Engineer: The target is a bacterial iron-only hydrogenase system regulator: MDLRIAIVGIIVEDIKVSDKVNEVLHEYSQYIEGRMGLPKVDENVNVISIVMKAPQDEISAMTGKIGMIENVNCKAVYSRA

The starting binder is this nanobody: QVQLVESGGGSVQAGGSLRLSCAASGSTISIYTVGWYRQAPGKQRELVAAITPYGKPFYADFVKGRFTISRDNAKNTVYLQMNSLKPEDTAVYYCKALLLESPEFGGPNEYWGQGTQVTVSS

Folding the sequences together gives this model.
């Protein structure tokens, strides 16, 4: 019901799992307001920044699915509303 | 710091059930996404199930409705109910807590337990 706004930062520290991260992002694409990706920020590091507008449960589910992938660091920062 | 202790492992015949517990101390588990992983000898560690701070669970495809993850924040504990166990479920099961919703930068927000052995005999 209530929509939240969040910035989700994703650091992929093994490029071999990038496809798995992207599959999860695609699953939640209806909630993604914006996406910025920087491939190969370092030899094996990709960075993705997402702006989401979604129910709390959906933001938590997406960040949980991504954060539980090996070698992926994922954090959400919520608006104060 | 969060300390995680798994319990409830053991030996069971195929088709049996076990309930794993992941008890946390040092800080409340309520703000963590908590997951169960397993690792069999010679295999890569794999995610089994996880549960968000808001109680939404998700499972690996191989679980197929046999396992249920739950959390009891009052007891600072996360559970994995494992039913219809198969010999291929034999592994060391590890609990992991991840802090994924943080408004500030920080050090590592990932904590692991030491694991509990599950053995399923045919």
């Amino acid at each position: 019901m209530d929509l939240r706004i969040a910035i989700v930062g994703i650091i992929v520290e093994d490029i071999k799992v990038s496809d798995k991260v992207n599959e999860v992002l695609h699953e939640y694409s209806q909630y993604i307001e914006g996406r910025m990706g920087l491939p190969k920020v370092d030899e094996n590091v990709n960075v993705i920044s997402i702006v989401m507008k979604a129910p709390q449960d959906e933001i938590s589910a997406m960040t949980g699915k991504i954060g539980m992938i090996e070698n992926v660091n994922c954090k959400a920062v919520y608006s104060r509303a | 710091q969060v300390q995680l202790v798994e319990s409830g492992g053991g030996s069971v015949q195929a088709g049996g059930s076990l309930r794993l517990s992941c008890a946390a101390s040092g800080s409340t588990i309520s703000i963590y996404t908590v997951g169960w992983y397993r690792q069999a000898p010679g295999k890569q560690r794999e995610l089994v199930a996880a549960i968000t701070p808001y109680g939404k669970p998700f499972y690996a495809d191989f679980v197929k409705g046999r396992f249920t993850i739950s959390r009891d924040n009052a007891k600072n504990t996360v559970y994995l109910q494992m039913n219809s166990l198969k010999p291929e479920d034999t592994a060391v099961y590890y609990c992991k807590a991840l802090l994924l919703e943080s408004p500030e930068f920080g050090g590592p927000n990932e904590y692991w337990g030491q694991g509990t052995q599950v053995t399923v005999s045919s």

With residues numbered sequentially along each chain, what does the site look like?

Analyst: It centers on a target helix running from about Gln56 to Met68, beside a strand carrying Cys74 to Tyr78. The binder's Thr33, Tyr37, Leu47, Ala50, Phe58 and Leu98 gather around target Met68. CDR2 lies along the helix, while CDR3 reaches the strand. All structures and binding effects here come from computation, not laboratory measurement.

Engineer: Taking the starting binder as the reference, what does F58I/L98F do?

Analyst: Predicted binding is greatly reduced. In the reference, Phe58 in CDR2 covers target Gly64, Lys65 and Met68, and Leu98 in CDR3 meets Gly67 and Met68. The variant has no reliable pose, and either edit could be responsible.

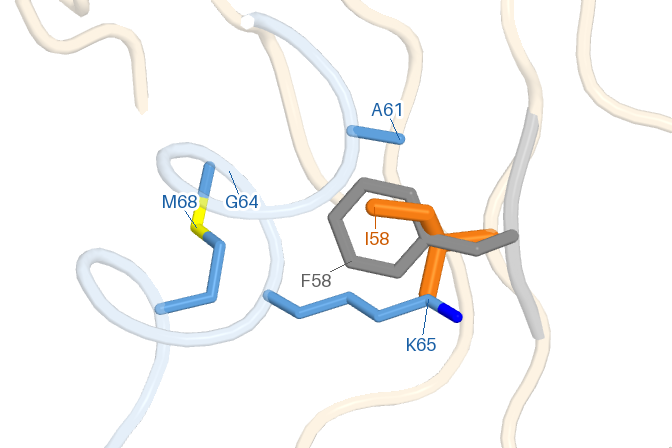
F58I on the earlier pose, near target Ala61, Gly64, Lys65 and Met68, with the old side chain gray, the new one orange and target residues blue. The close-ups each come from a single predicted structure, whose polar contacts are dashed; the text follows the consensus of the predictions, so the two can differ.

Engineer: What about Y54L/L99N?

Analyst: It ranks far lower. Tyr54 in CDR2 rests against target Gln56 and Ser60, while Leu99 in CDR3 only grazes Lys75. Losing the ring may cost useful surface, but without a dependable pose I cannot separate the edits.

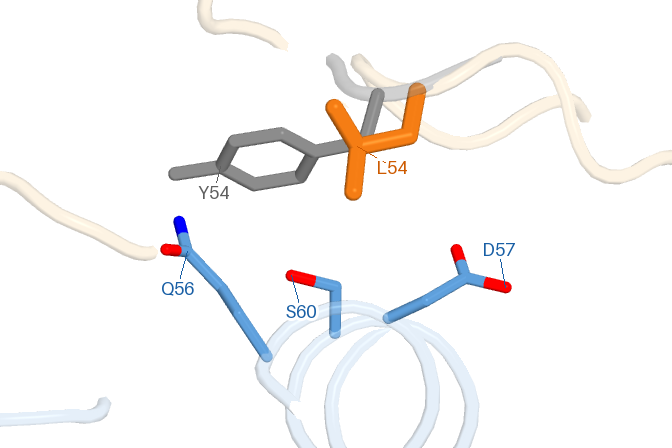
Y54L beside target Gln56, Asp57 and Ser60.

Engineer: And G35A/K96E?

Analyst: Predicted affinity decreases sharply. Gly35 in CDR1 brushes target Met68, and Lys96 in CDR3 brushes Gly67 and Met68. An added methyl might crowd the methionine, or glutamate might be repelled by the helix's partially negative C-terminal end. The variant's placement is too uncertain to tell.

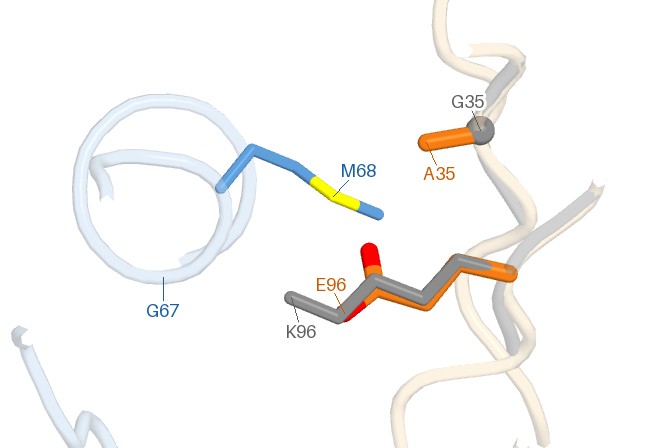
G35A/K96E on the earlier pose, near target Gly67 and Met68.

Engineer: How does F58I fare alone?

Analyst: It is predicted to weaken binding greatly, and no convincing pose emerges. In this arrangement, a short, branched isoleucine probably cannot replace the flat ring lying across target Gly64, Lys65 and Met68.

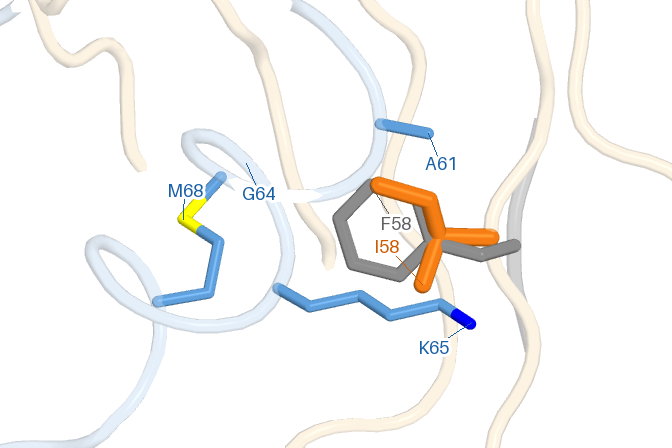
F58I with target Ala61, Gly64, Lys65 and Met68.

Engineer: And L98F alone?

Analyst: Predicted binding is greatly improved, so this becomes the reference. Where leucine met target Gly67 and Met68, phenylalanine spans Gly64, Gly67 and Cys74. Glycines leave the helix backbone exposed, which plausibly suits a broad ring. Binder Thr33 also gains contact with Gly64, and Lys96 now rests on Met68 and hydrogen-bonds to the Gly67 backbone. Binder Glu101 loses its hydrogen bond to target Tyr78.

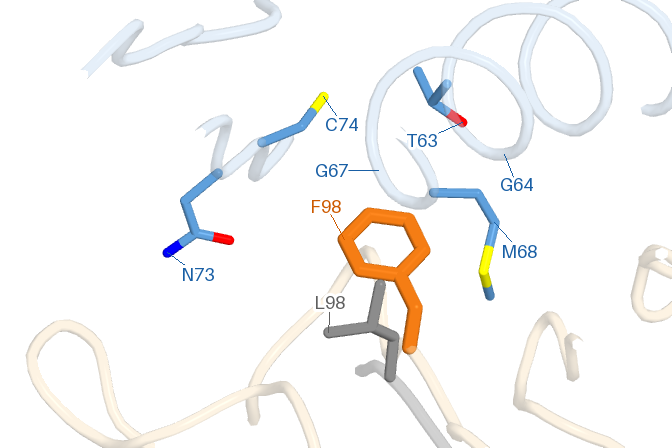
L98F among target Thr63, Gly64, Gly67, Met68, Asn73 and Cys74.

Engineer: With Phe98 in place, what does P53L/L99N do?

Analyst: This design ranks far lower and has no trustworthy pose. Pro53 in CDR2 only skims target Ser60, and Leu99 has no persistent partner on the target, so lost contacts explain little.

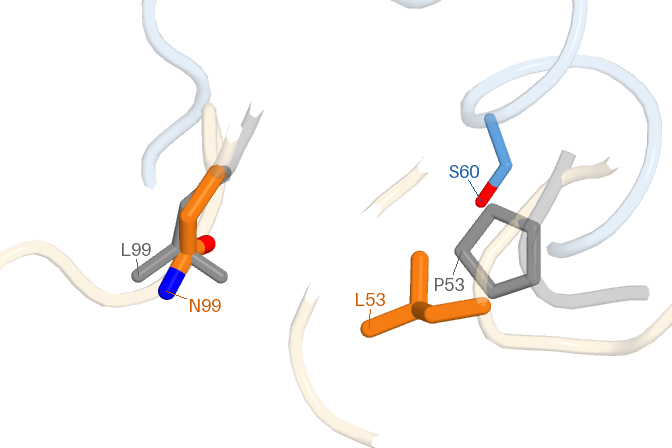
P53L/L99N, with target Ser60.

Engineer: What about P53L with Leu99 retained?

Analyst: Predicted affinity again decreases steeply, with no settled pose, so P53L is enough to cause such a loss. Since proline hardly reaches target Ser60, its value may lie in holding the CDR2 backbone in shape.

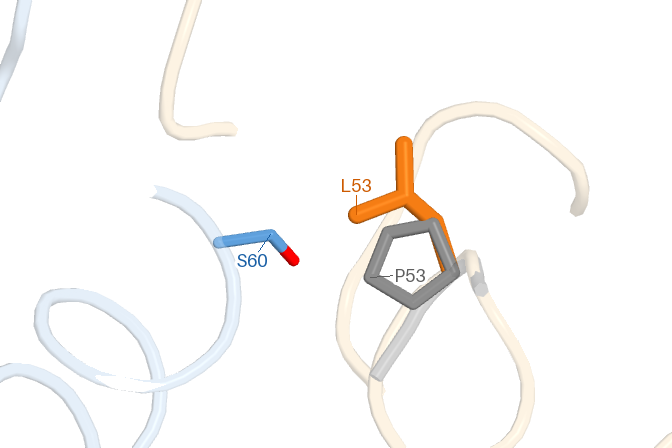
P53L near target Ser60.

Engineer: What happens with T33I?

Analyst: Predicted binding is severely reduced. Thr33 in CDR1 sits against target Gly64 and Met68. Isoleucine removes its hydroxyl and adds bulk, perhaps too much so close to the helix, though there is no reliable pose to confirm that.

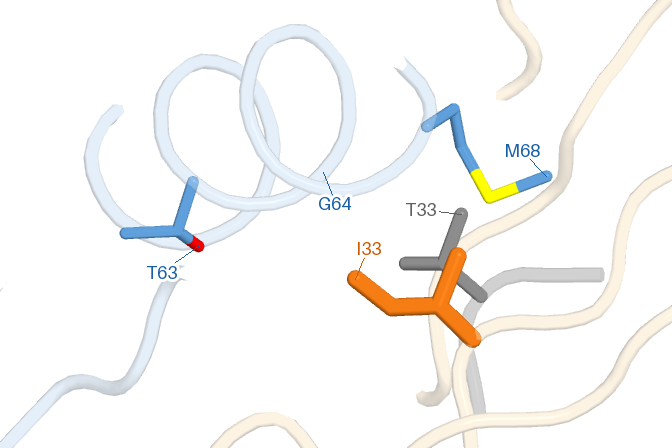
T33I near target Thr63, Gly64 and Met68.

Engineer: And P53L/F58I together?

Analyst: The pair is predicted to weaken binding drastically. It gives up both the proline near target Ser60 and the ring over Gly64, Lys65 and Met68, and no clear pose results. P53L already ranks far lower alone, so this says little about Ile58 alongside Phe98.

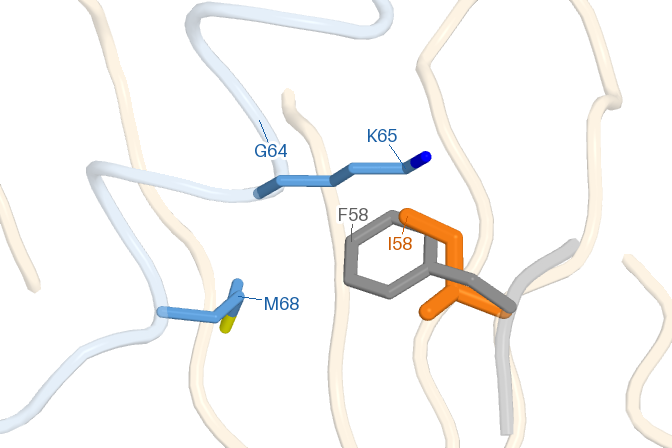
F58I on the earlier pose, beside target Gly64, Lys65 and Met68.

Engineer: How about T52A/F58I?

Analyst: Predicted affinity increases, and both edits join Phe98 in the reference. The pose shifts. In CDR2, Thr52 touched target Ser60, whereas Ala52 meets Ala61 and Lys65. Ile58 keeps only Lys65 from the ring's former partners. Binder Thr33 also reaches Lys65, while Leu47 and Lys56 gain backbone hydrogen bonds with target Glu70 and Glu27, respectively. In exchange, target Glu70 loses its contact with binder Tyr37 and its salt bridge with Arg45, and binder Tyr54 leaves target Gln56.

The smaller side chains may let CDR2 settle differently against the helix. Neither edit appears alone on this background, so the credit belongs to the pair.

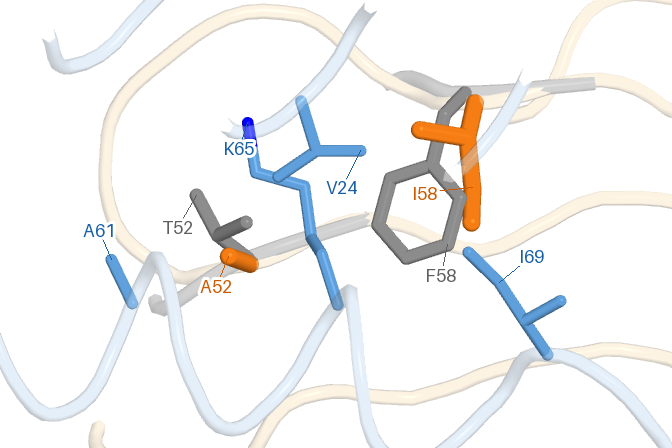
T52A/F58I, with the old binder laid onto the new pose, near target Val24, Ala61, Lys65 and Ile69.

Engineer: What does F105P do?

Analyst: It ranks lower. Neither residue at this CDR3 position makes lasting contact with the target. However, binder Ser102 loses target Tyr78, and Pro103 loses both Arg4 and Tyr78, while Glu101 gains contact with Tyr78. Proline probably reshapes the loop, pulling its neighbors off the strands.

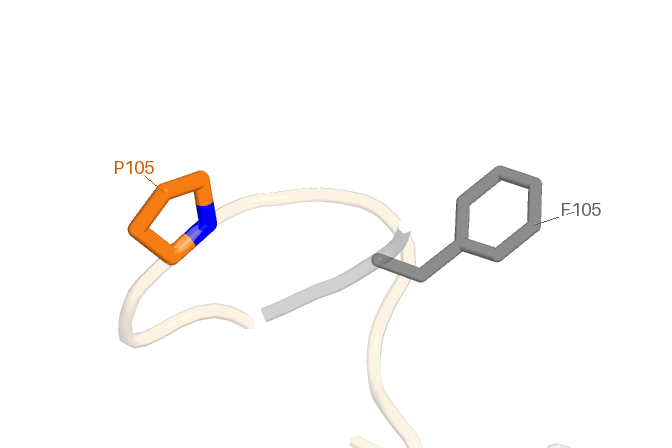
F105P, with the old binder laid onto the new pose and no target residue close enough to draw.

Engineer: And K96M/E101W?

Analyst: Predicted binding is heavily reduced. In CDR3, Lys96 lies against target Met68, and Glu101 just brushes Tyr78. The edits remove charges and introduce a bulky ring, but with the pose unresolved, the contacts do not reveal which matters.

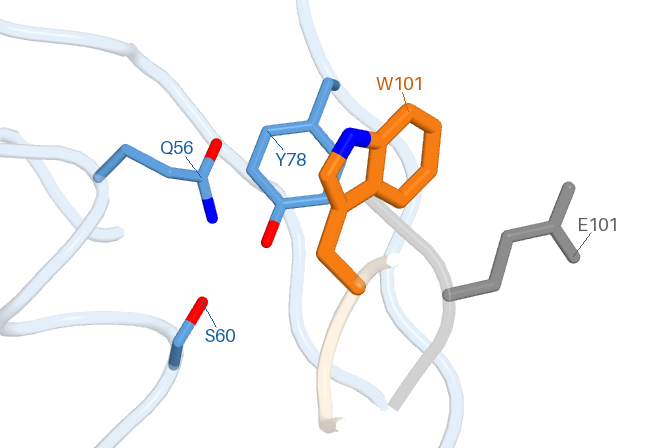
E101W on the earlier pose, with target Gln56, Ser60 and Tyr78.

Engineer: What about L100K/P103F?

Analyst: This design ranks far below the reference, with no dependable pose. Leu100 in CDR3 nestles between helix and strand at target Thr63, Cys74 and Lys75, while Pro103 rests on Arg4 and Tyr78. A positive charge near Lys75 could be costly, as could losing proline's rigidity.

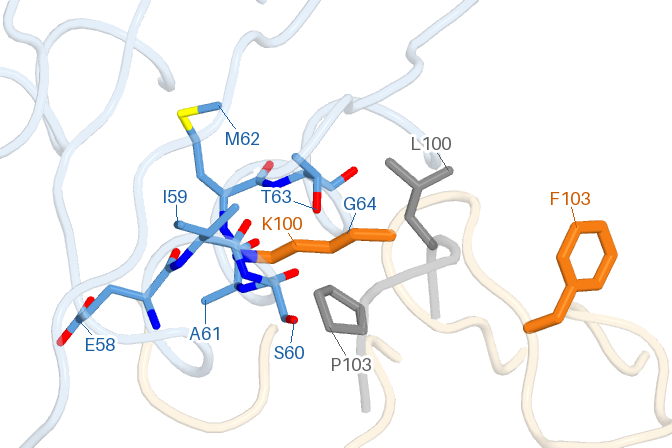
L100K/P103F on the earlier pose, with the target stretch from Glu58 to Gly64.

Engineer: How does Y54M do?

Analyst: It is predicted to strengthen binding and is carried into the reference. Tyr54 hydrogen-bonded to target Asp57 and lay against Asp57 and Ala61. Met54 gives up that bond and contacts Asp57 and Glu58, while binder Ile58 gains target Ile69. A flexible methionine may fit better along the carbon portions of those acidic side chains, and an exposed hydrogen bond can be worth little because water competes for it.

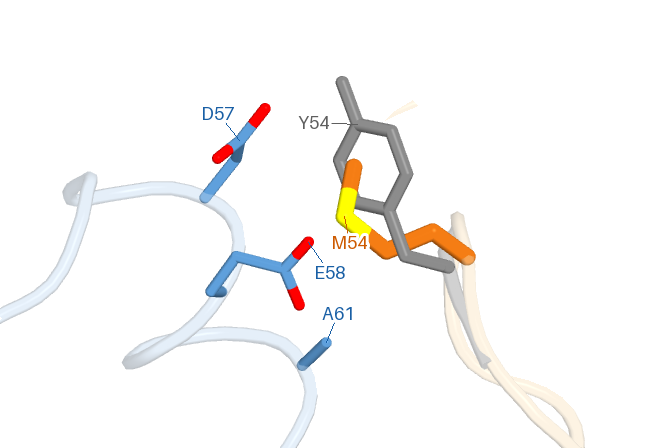
Y54M beside target Asp57, Glu58 and Ala61.

Engineer: What happens with F98H?

Analyst: Predicted affinity decreases dramatically, and the pose becomes uncertain. Phe98 now covers target Gly64, Gly67 and Met68. Histidine is aromatic too, but smaller and more polar. Since both leucine and phenylalanine support a pose, this patch seems to need a nonpolar partner.

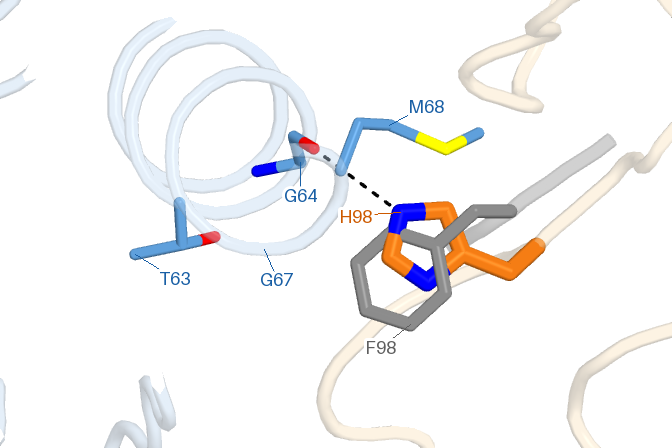
F98H near target Thr63, Gly64, Gly67 and Met68.

Engineer: And A52V?

Analyst: It ranks far lower, with no credible pose. Ala52 fits against target Ala61 and Lys65, where valine's extra methyl groups may lack room. The similarly sized threonine was accommodated before the pose shifted, so any size limit probably belongs to the new arrangement.

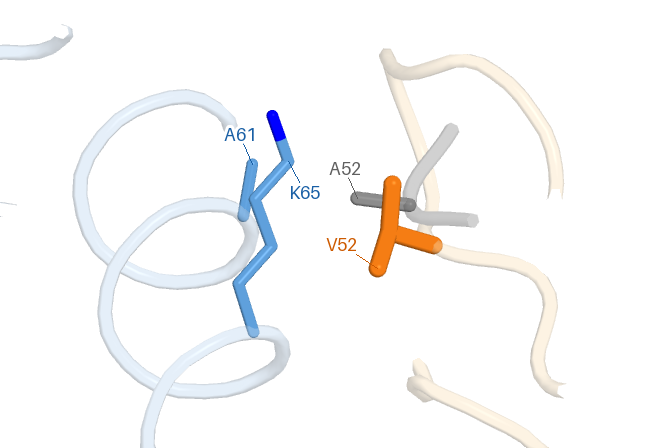
A52V beside target Ala61 and Lys65.

Engineer: Which design is best overall?

Analyst: The one carrying T52A/Y54M/F58I/L98F. It ranks far above the start and has a confidently predicted interface. Its sequence is: QVQLVESGGGSVQAGGSLRLSCAASGSTISIYTVGWYRQAPGKQRELVAAIAPMGKPIYADFVKGRFTISRDNAKNTVYLQMNSLKPEDTAVYYCKAFLLESPEFGGPNEYWGQGTQVTVSS

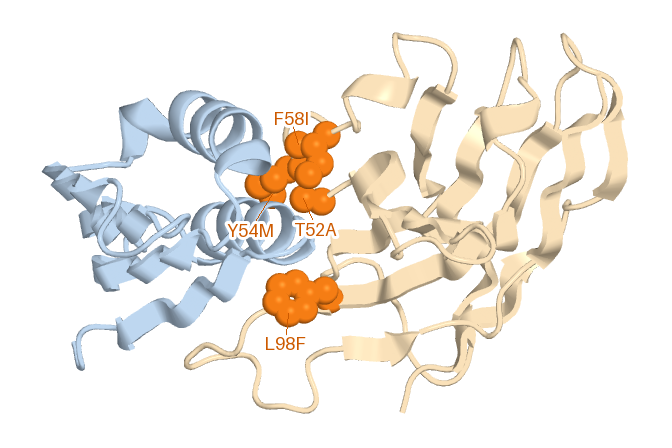
The whole final complex, with the target pale blue, the binder pale orange and side chains that differ from the start as orange spheres.

Engineer: So what does this target want from a binder?

Analyst: The predictions favor close, largely nonpolar coverage of the helix. Target Met68 is surrounded by binder Thr33, Tyr37, Leu47, Ala50, Lys96 and Phe98. Position 98 does best with a hydrophobic ring over target Gly64 and Gly67, and position 33 favors threonine over isoleucine. In CDR2, the preferred combination is a small Ala52, a rigid Pro53, a flexible Met54 and a branched Ile58, with Ile58 favored only in company with Ala52 and Phe98.

In CDR3, Leu100 bridges helix and strand, and Ser102 and Pro103 lie against target Tyr78. Modelled salt bridges line the edges, joining binder Asp61 to target Lys20 and binder Glu104 to target Arg4, though no edit tests them.

The predictions argue against a polar ring at binder position 98, extra bulk at 33 or, in the final pose, at 52, and leucine in place of Pro53. They also disfavor proline at 105, where the side chain stays clear of the target but the loop's shape appears to matter.